User: The target is the protein component of ribonuclease P from Leptotrichiaceae: MEKLRKSKEFNRVYNKGKKLSGKYILIFEYNAKSQRLGFVASKKTGNSVYRSRAKRLLREAARLNIDLFRLDKEYVLVAKSIFKDKMKEIKYQDIEQDLKNIFKRKKNI

The starting design is an 84-residue minibinder: MKLERLGNGIVRLTRELPDAEAIIELGVDGKDVAEELGIKVVKINMEENAAVVDFEVVSEEKLEKLLKEFKEMGDEIEEEFANQ

Predicted starting complex, target first:
Amino acid sequence: MEKLRKSKEFNRVYNKGKKLSGKYILIFEYNAKSQRLGFVASKKTGNSVYRSRAKRLLREAARLNIDLFRLDKEYVLVAKSIFKDKMKEIKYQDIEQDLKNIFKRKKNI
Amino acid sequence: MKLERLGNGIVRLTRELPDAEAIIELGVDGKDVAEELGIKVVKINMEENAAVVDFEVVSEEKLEKLLKEFKEMGDEIEEEFANQ
């Protein structure tokens, strides 16, 4: 899994990308020459420990389900504020299922 | 951290950070805090070495709270990335 590394890549995906929203995850996607992923957790997800865990859960879910992501797009995955309220209850399976549900809804368009 | 008044009620905050991931996190944090304070976010730019966020100024009191939060968030994010 390749990562977004340059601010201008983050900038165009976040500002110009198509938004796909789930319960826990907000995804921005933008056409690109190769597949690259970036992961973001804001202060709304909680303290630094909570933010690190949220990013780890998103990264793990994406890595284990990389076939859901197109090879010709770049993505930014953002942890939503529900993490702050439910961090101790959220498990990997919740995040994985949310990711799968997001891409199921996109396929039906 | 830099504050610029662009006119037409628009204020720009700039915070230099060394990592692209830190830059976007501060941009997103700035947006989230501004919205909680009732400050409209006009634009979020991730420049090569800085997060640059434009706000519509509603009140100087709210702007002062935002400046404090934005600086604290930038400092925290910079420290987290330095420890990785």

Where does it sit?

Advisor: Its first helix lies across target Phe10, Tyr14 and Val40, with salt bridges to Lys44 and Lys55. Its third strand hydrogen-bonds to target Ser7, Asn11 and Asn15, and its second helix reaches target Lys43, Ser48 and Arg51. All structures and binding effects here come from computation, not measurement.

User: What does the binder edit Ala20Leu do?

Advisor: Ala20 nestles against target Lys6, Ser7 and Phe10. Leucine is predicted to weaken binding. The variant has no reliable pose, but the space may be too tight for a larger side chain.

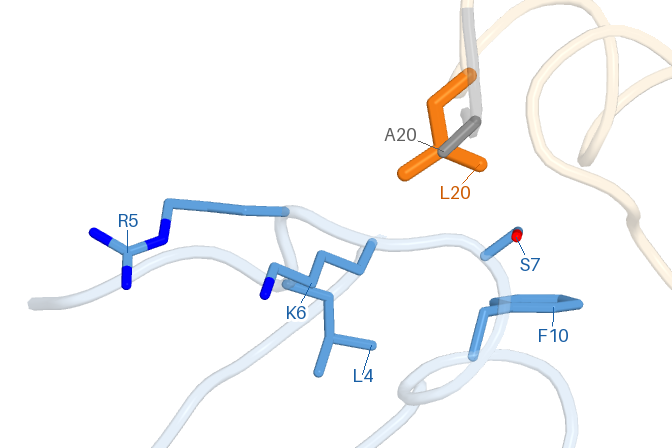
Ala20Leu near target Lys6, Ser7 and Phe10, with the old side chain gray, the new one orange and target residues blue. Throughout, dashed lines are the polar contacts of just the one model drawn; the text counts only contacts that most of the models share.

User: And Ile44Tyr?

Advisor: Ile44, on the third strand, hydrogen-bonds through its backbone to target Asn15. Predicted binding weakens. The binder's placement is uncertain; perhaps the ring crowds the strand's edge.

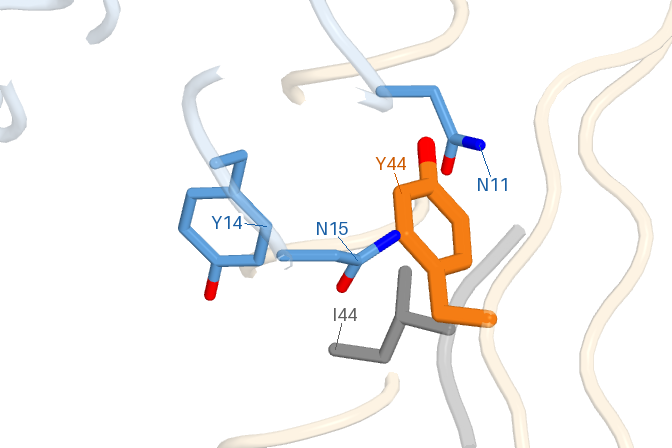
Ile44Tyr beside target Asn11, Tyr14 and Asn15.

User: What about Ala20Leu + Asp32His?

Advisor: Ala20 meets target Lys6, Ser7 and Phe10, while Asp32 forms a salt bridge with target Lys44. The pair is predicted to weaken binding and yields no dependable pose. Ala20Leu is unfavorable alone, so the cost of removing the acid is unclear.

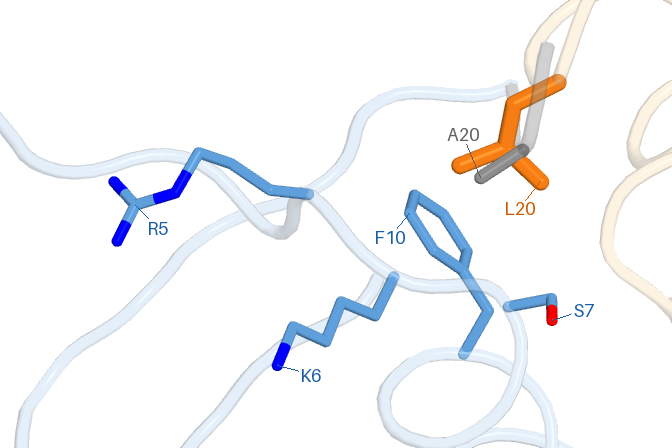
Ala20Leu among target Arg5, Lys6, Ser7 and Phe10.

User: How does Lys31Tyr fare?

Advisor: Lys31, on the first helix, only grazes target Tyr14. Predicted binding weakens sharply, so the start remains the best design so far. No clear pose emerges, and such a faint contact doesn't explain the loss.

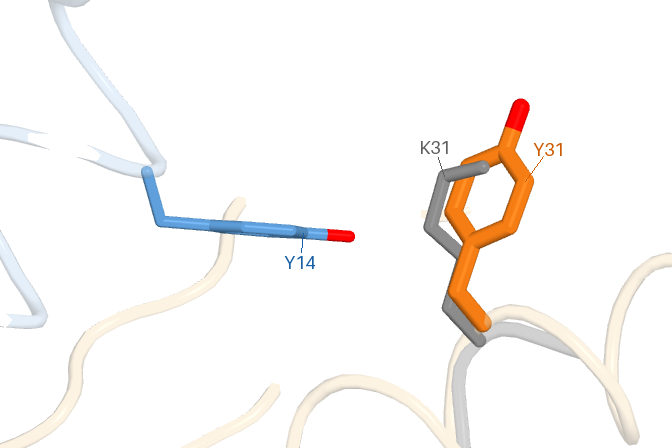
Lys31Tyr overlaid on the earlier design's pose, near target Tyr14.

User: And Val33Ile + Ile44Val?

Advisor: Val33 has no stable target contact, and Ile44's backbone bonds to target Asn15. This step is predicted to strengthen binding greatly, and both edits carry forward. Ile33 now reaches target Lys43, while Val44 keeps the backbone bond. Added packing against the lysine's hydrocarbon stem or a slimmer strand edge could help, but neither edit is isolated.

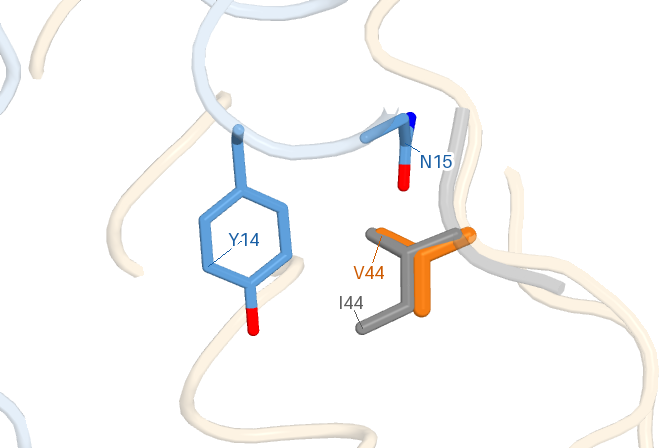
Ile44Val beside target Tyr14 and Asn15.

User: What happens with Asn45Met + Phe81Ile?

Advisor: Asn45 hydrogen-bonds to target Asn11, and Phe81 brushes target Lys55. Binding is predicted to be much weaker, and the binder cannot be placed with confidence. Methionine cannot replace the amide's hydrogen bonding, though either edit could be responsible.

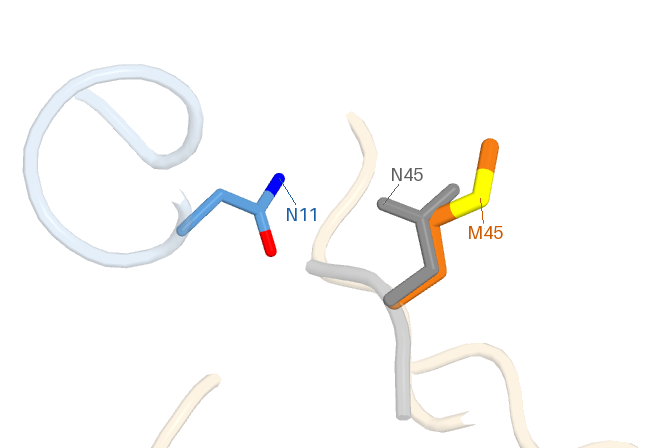
Asn45Met beside target Asn11.

User: What about Ile24Ala?

Advisor: Ile24, on the first helix, rests against target Phe10, Tyr14 and Val40. Alanine is predicted to strengthen binding and is kept. It touches only target Phe10, but binder Ala20 regains target Ser7 and binder Met46 reaches Phe10 too. A smaller side chain may let its neighbors settle closer.

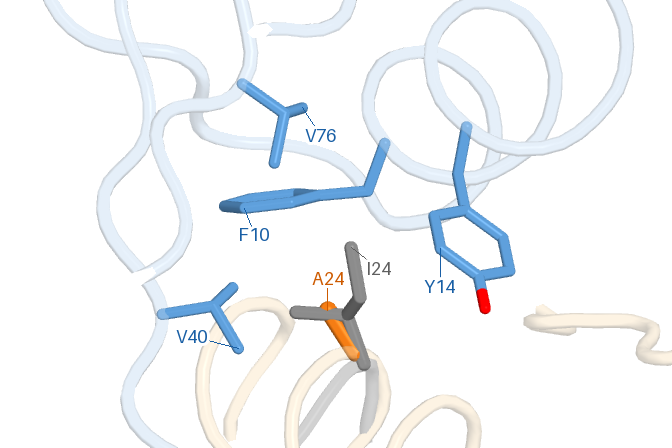
Ile24Ala facing target Phe10, Tyr14, Val40 and Val76.

User: And Asp29Ser?

Advisor: Asp29 lies against target Ser42 and Lys43, hydrogen-bonding to the latter's backbone. Predicted binding strengthens greatly, making this the best design so far. Serine keeps that bond with less bulk. Binder Glu21 and Glu25 gain salt bridges to target Lys55 and Arg51 respectively, although some packing on target Val40 and Tyr14 is lost. The helix probably shifts to pair its charges better.

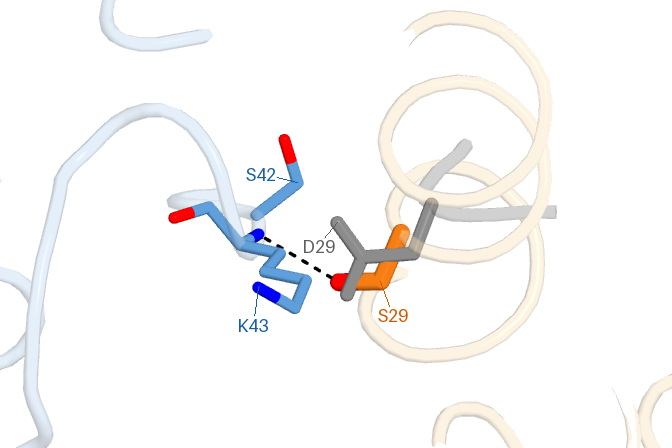
Asp29Ser beside target Ser42 and Lys43.

User: What does Glu25Met + Asp75Glu do?

Advisor: Glu25 touches target Ala41 and pairs with target Arg51 and Lys55; Asp75 has no lasting contact. Predicted binding is about the same, so neither edit is kept. Met25 leans on target Val40 and Lys55, perhaps trading charge pairing for nonpolar contact, while Glu75 stays uninvolved.

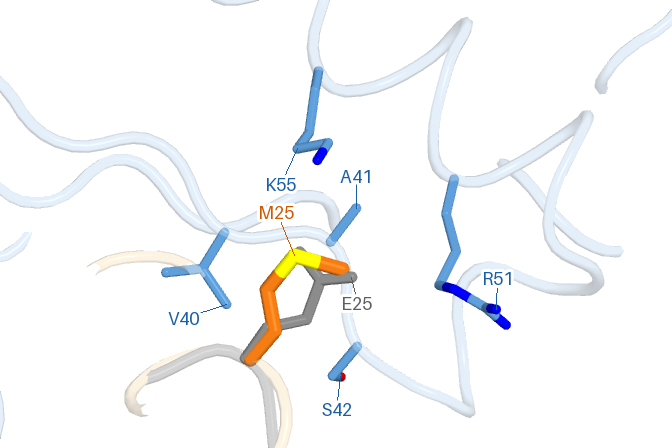
Glu25Met near target Val40, Ala41, Arg51 and Lys55.

User: And Ser29Trp + Glu36Asp?

Advisor: Ser29 bonds to the backbone of target Lys43, and Glu36 pairs with that lysine's charge. Together the edits are predicted to weaken binding. Trp29 bonds to the backbone of target Ala41 and spreads over target Ser42, Lys43 and Arg51, while Asp36 switches to target Lys44. Binder Glu25 loses its bridge to Arg51, suggesting that the large ring displaces useful polar contacts.

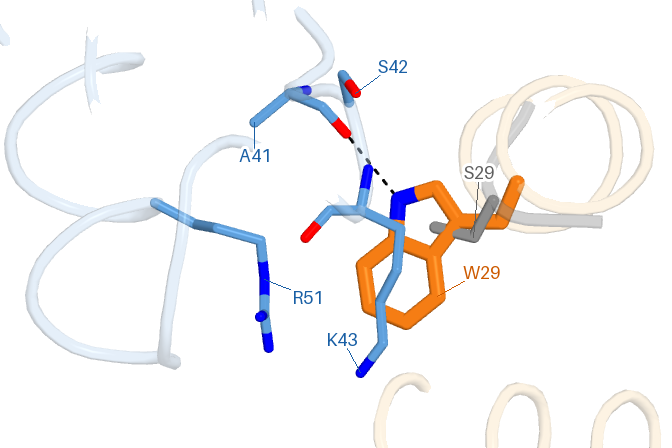
Ser29Trp among target Ala41, Ser42, Lys43 and Arg51.

User: How about Glu47His?

Advisor: Glu47 hydrogen-bonds through its backbone to target Ser7. Predicted binding hardly moves, and the edit is set aside. Histidine makes the same bond, which presumably needs no particular side chain.

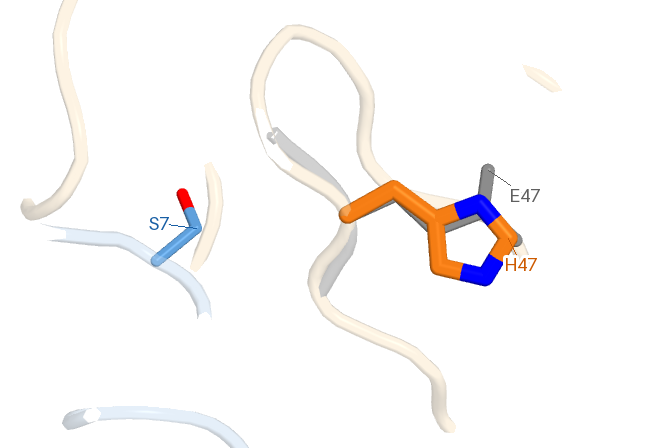
Glu47His beside target Ser7.

User: And Glu48Asp?

Advisor: Glu48, in a loop, just skims target Ser7. No real change in binding is predicted, so glutamate stays. Aspartate is equally peripheral, and a renewed contact between binder Val44 and target Tyr14 brings no evident benefit.

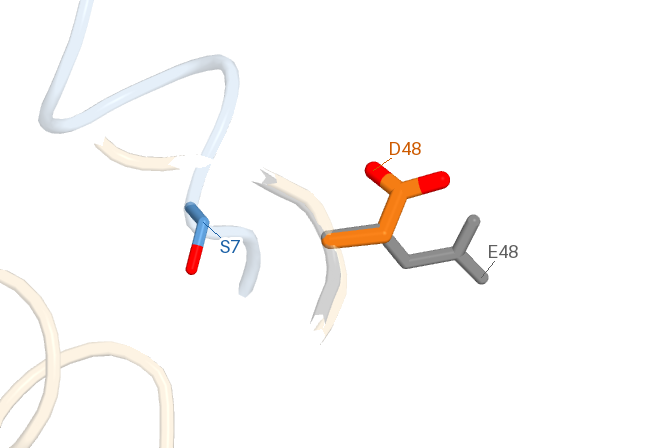
Glu48Asp near target Ser7.

User: What happens with Ala24Leu + Val28Tyr?

Advisor: Ala24 touches target Phe10, and Val28 sits against target Tyr14, Val40 and Ser42. This step is predicted to weaken binding substantially. Both new side chains reach further, Leu24 to target Val76 and Tyr28 to target Phe28 and Val78. However, binder Ala20, Glu21 and Met46 lose their respective contacts with target Ser7, Lys55 and Phe10. The combined bulk probably unseats the surrounding interface.

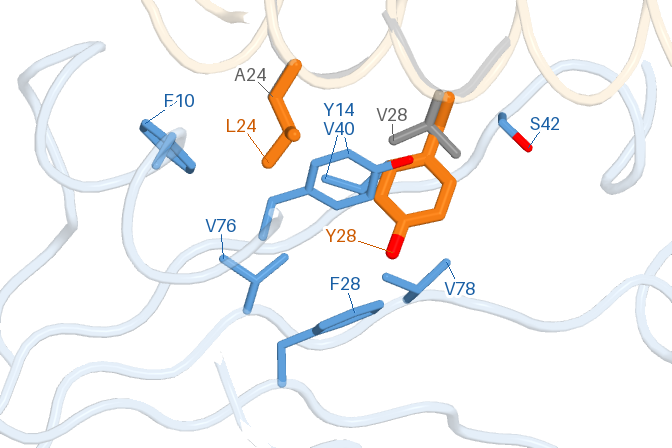
Ala24Leu + Val28Tyr facing target Phe10, Tyr14, Phe28 and Val40.

User: And Glu48Phe + Glu69Val?

Advisor: Glu48 lightly touches target Ser7, while Glu69, on the second helix, forms a salt bridge with target Lys43. Predicted binding holds level, and the pair is not adopted. Phe48 remains marginal, and Val69 rests against Lys43, where packing may offset the lost bridge.

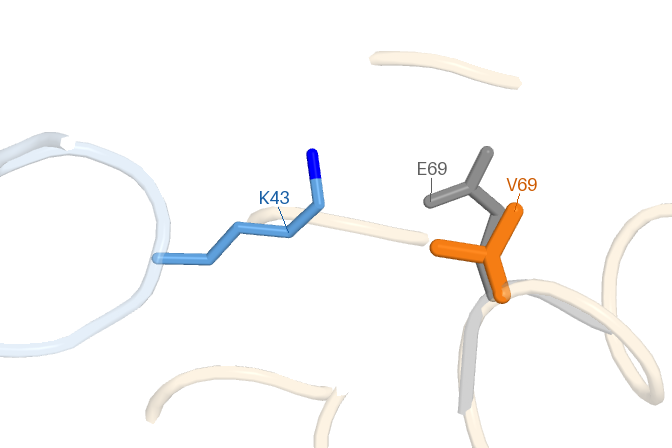
Glu69Val beside target Lys43.

User: What about Phe81Tyr?

Advisor: Phe81 makes glancing contact with target Lys55. Binding is predicted to stay much the same, so phenylalanine remains. Tyrosine adds a hydrogen bond to that lysine, possibly worth little because water competes for both partners.

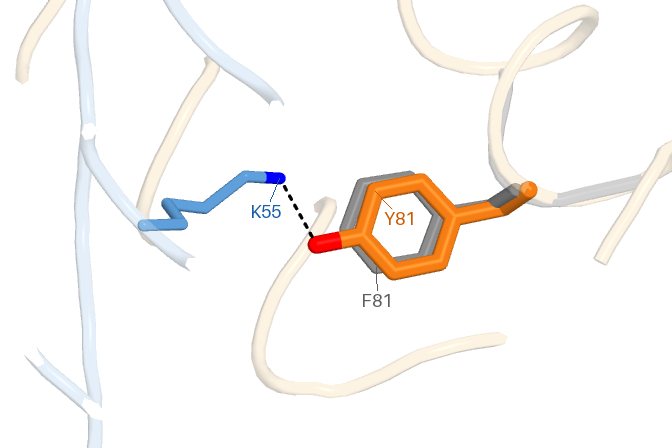
Phe81Tyr beside target Lys55.

User: And Ile33Glu + Met46Ser?

Advisor: Ile33 lies along target Lys43. Met46 covers target Phe10, Asn11 and Tyr14, with a backbone bond to Asn11. A large weakening of binding is predicted. Glu33 scarcely reaches the lysine despite its opposite charge, and Ser46 retains only the backbone bond. Lost nonpolar packing is the likely cause, though each edit's share is unknown.

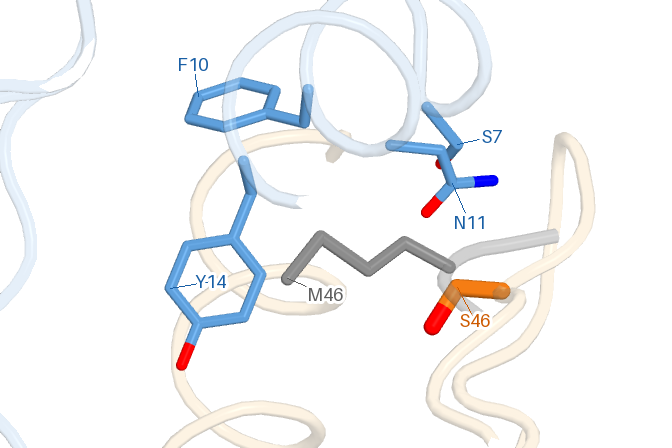
Met46Ser near target Ser7, Phe10, Asn11 and Tyr14.

User: How does Glu36Asn fare?

Advisor: Glu36 forms a salt bridge with target Lys43. The edit leaves predicted binding essentially unchanged and is not kept. Asn36 has no stable target contact, so that bridge appears dispensable.

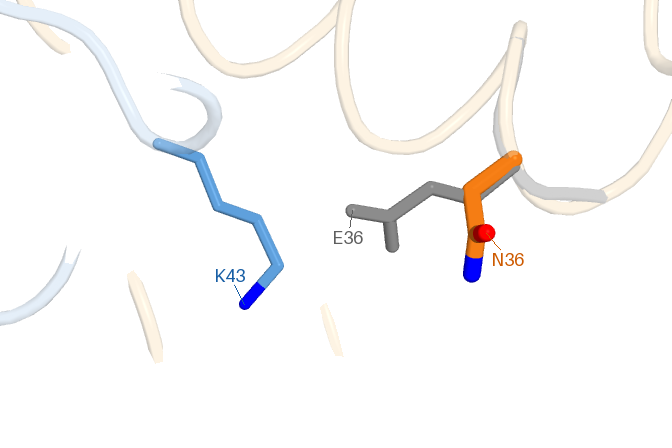
Glu36Asn near target Lys43.

User: What about Pro18Glu + Val58Pro?

Advisor: Both residues sit in loops without persistent target contact. Predicted binding is similar, and neither edit carries forward. The new residues also stay clear of the target. Binder Asp32 loses its bonds to the backbone of target Lys43 and Lys44, apparently at little net cost.

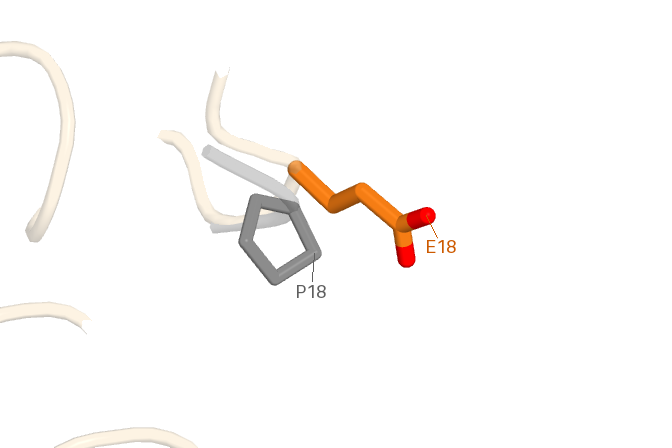
Pro18Glu, with no target residue near enough to draw.

User: And Glu69Asp + Met73Phe?

Advisor: Glu69 pairs with target Lys43, and Met73 rests against target Lys43 and Arg51. Binding is predicted to be about equal, so the best design so far stands. The shorter Asp69 loses the bridge, while Phe73 keeps both of methionine's partners, which may be enough here.

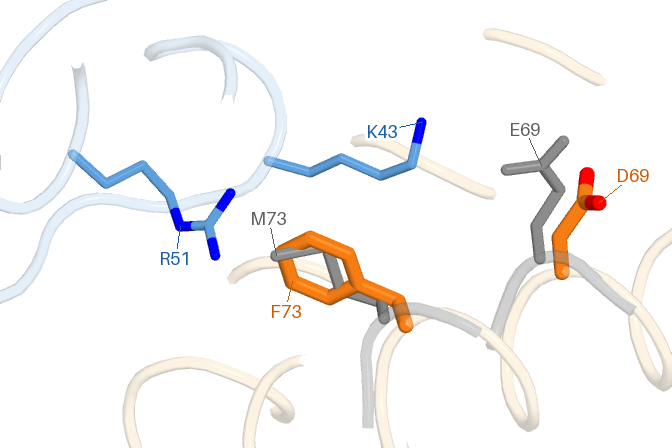
Glu69Asp + Met73Phe beside target Lys43 and Arg51.

User: Which design comes out best overall?

Advisor: The one carrying Ile24Ala + Asp29Ser + Val33Ile + Ile44Val, which has a confidently modelled interface and is predicted to bind far more strongly than the start: MKLERLGNGIVRLTRELPDAEAIAELGVSGKDIAEELGIKVVKVNMEENAAVVDFEVVSEEKLEKLLKEFKEMGDEIEEEFANQ

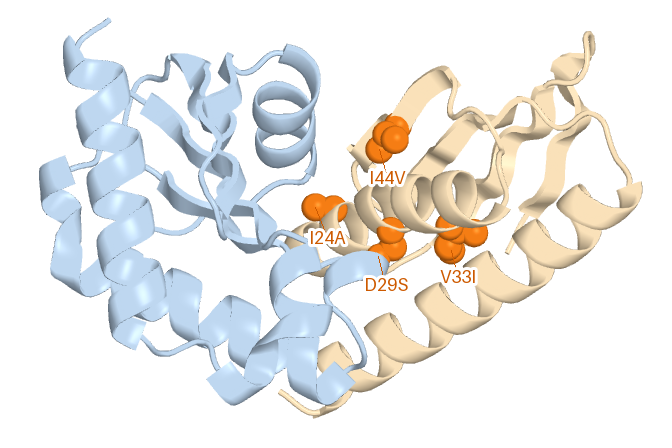
The whole final complex, with the target pale blue, the binder pale orange and side chains that differ from the start as orange spheres.

User: What does this target want from a binder?

Advisor: The predictions favor a first helix with compact side chains where it meets the target: alanine at binder positions 20 and 24 against target Phe10, valine at 28 against target Tyr14 and Val40, and serine at 29 bonding to the backbone of target Lys43. They also favor nonpolar packing from binder Ile33 on that lysine and binder Met46 on the two aromatic rings, although the evidence for positions 28, 33 and 46 comes from paired edits.

Along the third strand, binder positions 44, 46 and 47 supply backbone hydrogen bonds, with valine a good fit at 44. Binder Glu21, Glu25, Asp32 and Glu80 complement the target's lysines and arginines, yet individual salt bridges, such as those from 25, 36 and 69, appear replaceable.

The predictions argue against extra bulk at binder positions 20, 24 and 44 and against tyrosine at 31. Less directly, they discourage large rings at 28 and 29, polar replacements at 33 and 46, and Asn45Met + Phe81Ile. Above all, they disfavor side chains that gain contacts of their own at the expense of their neighbors' fit.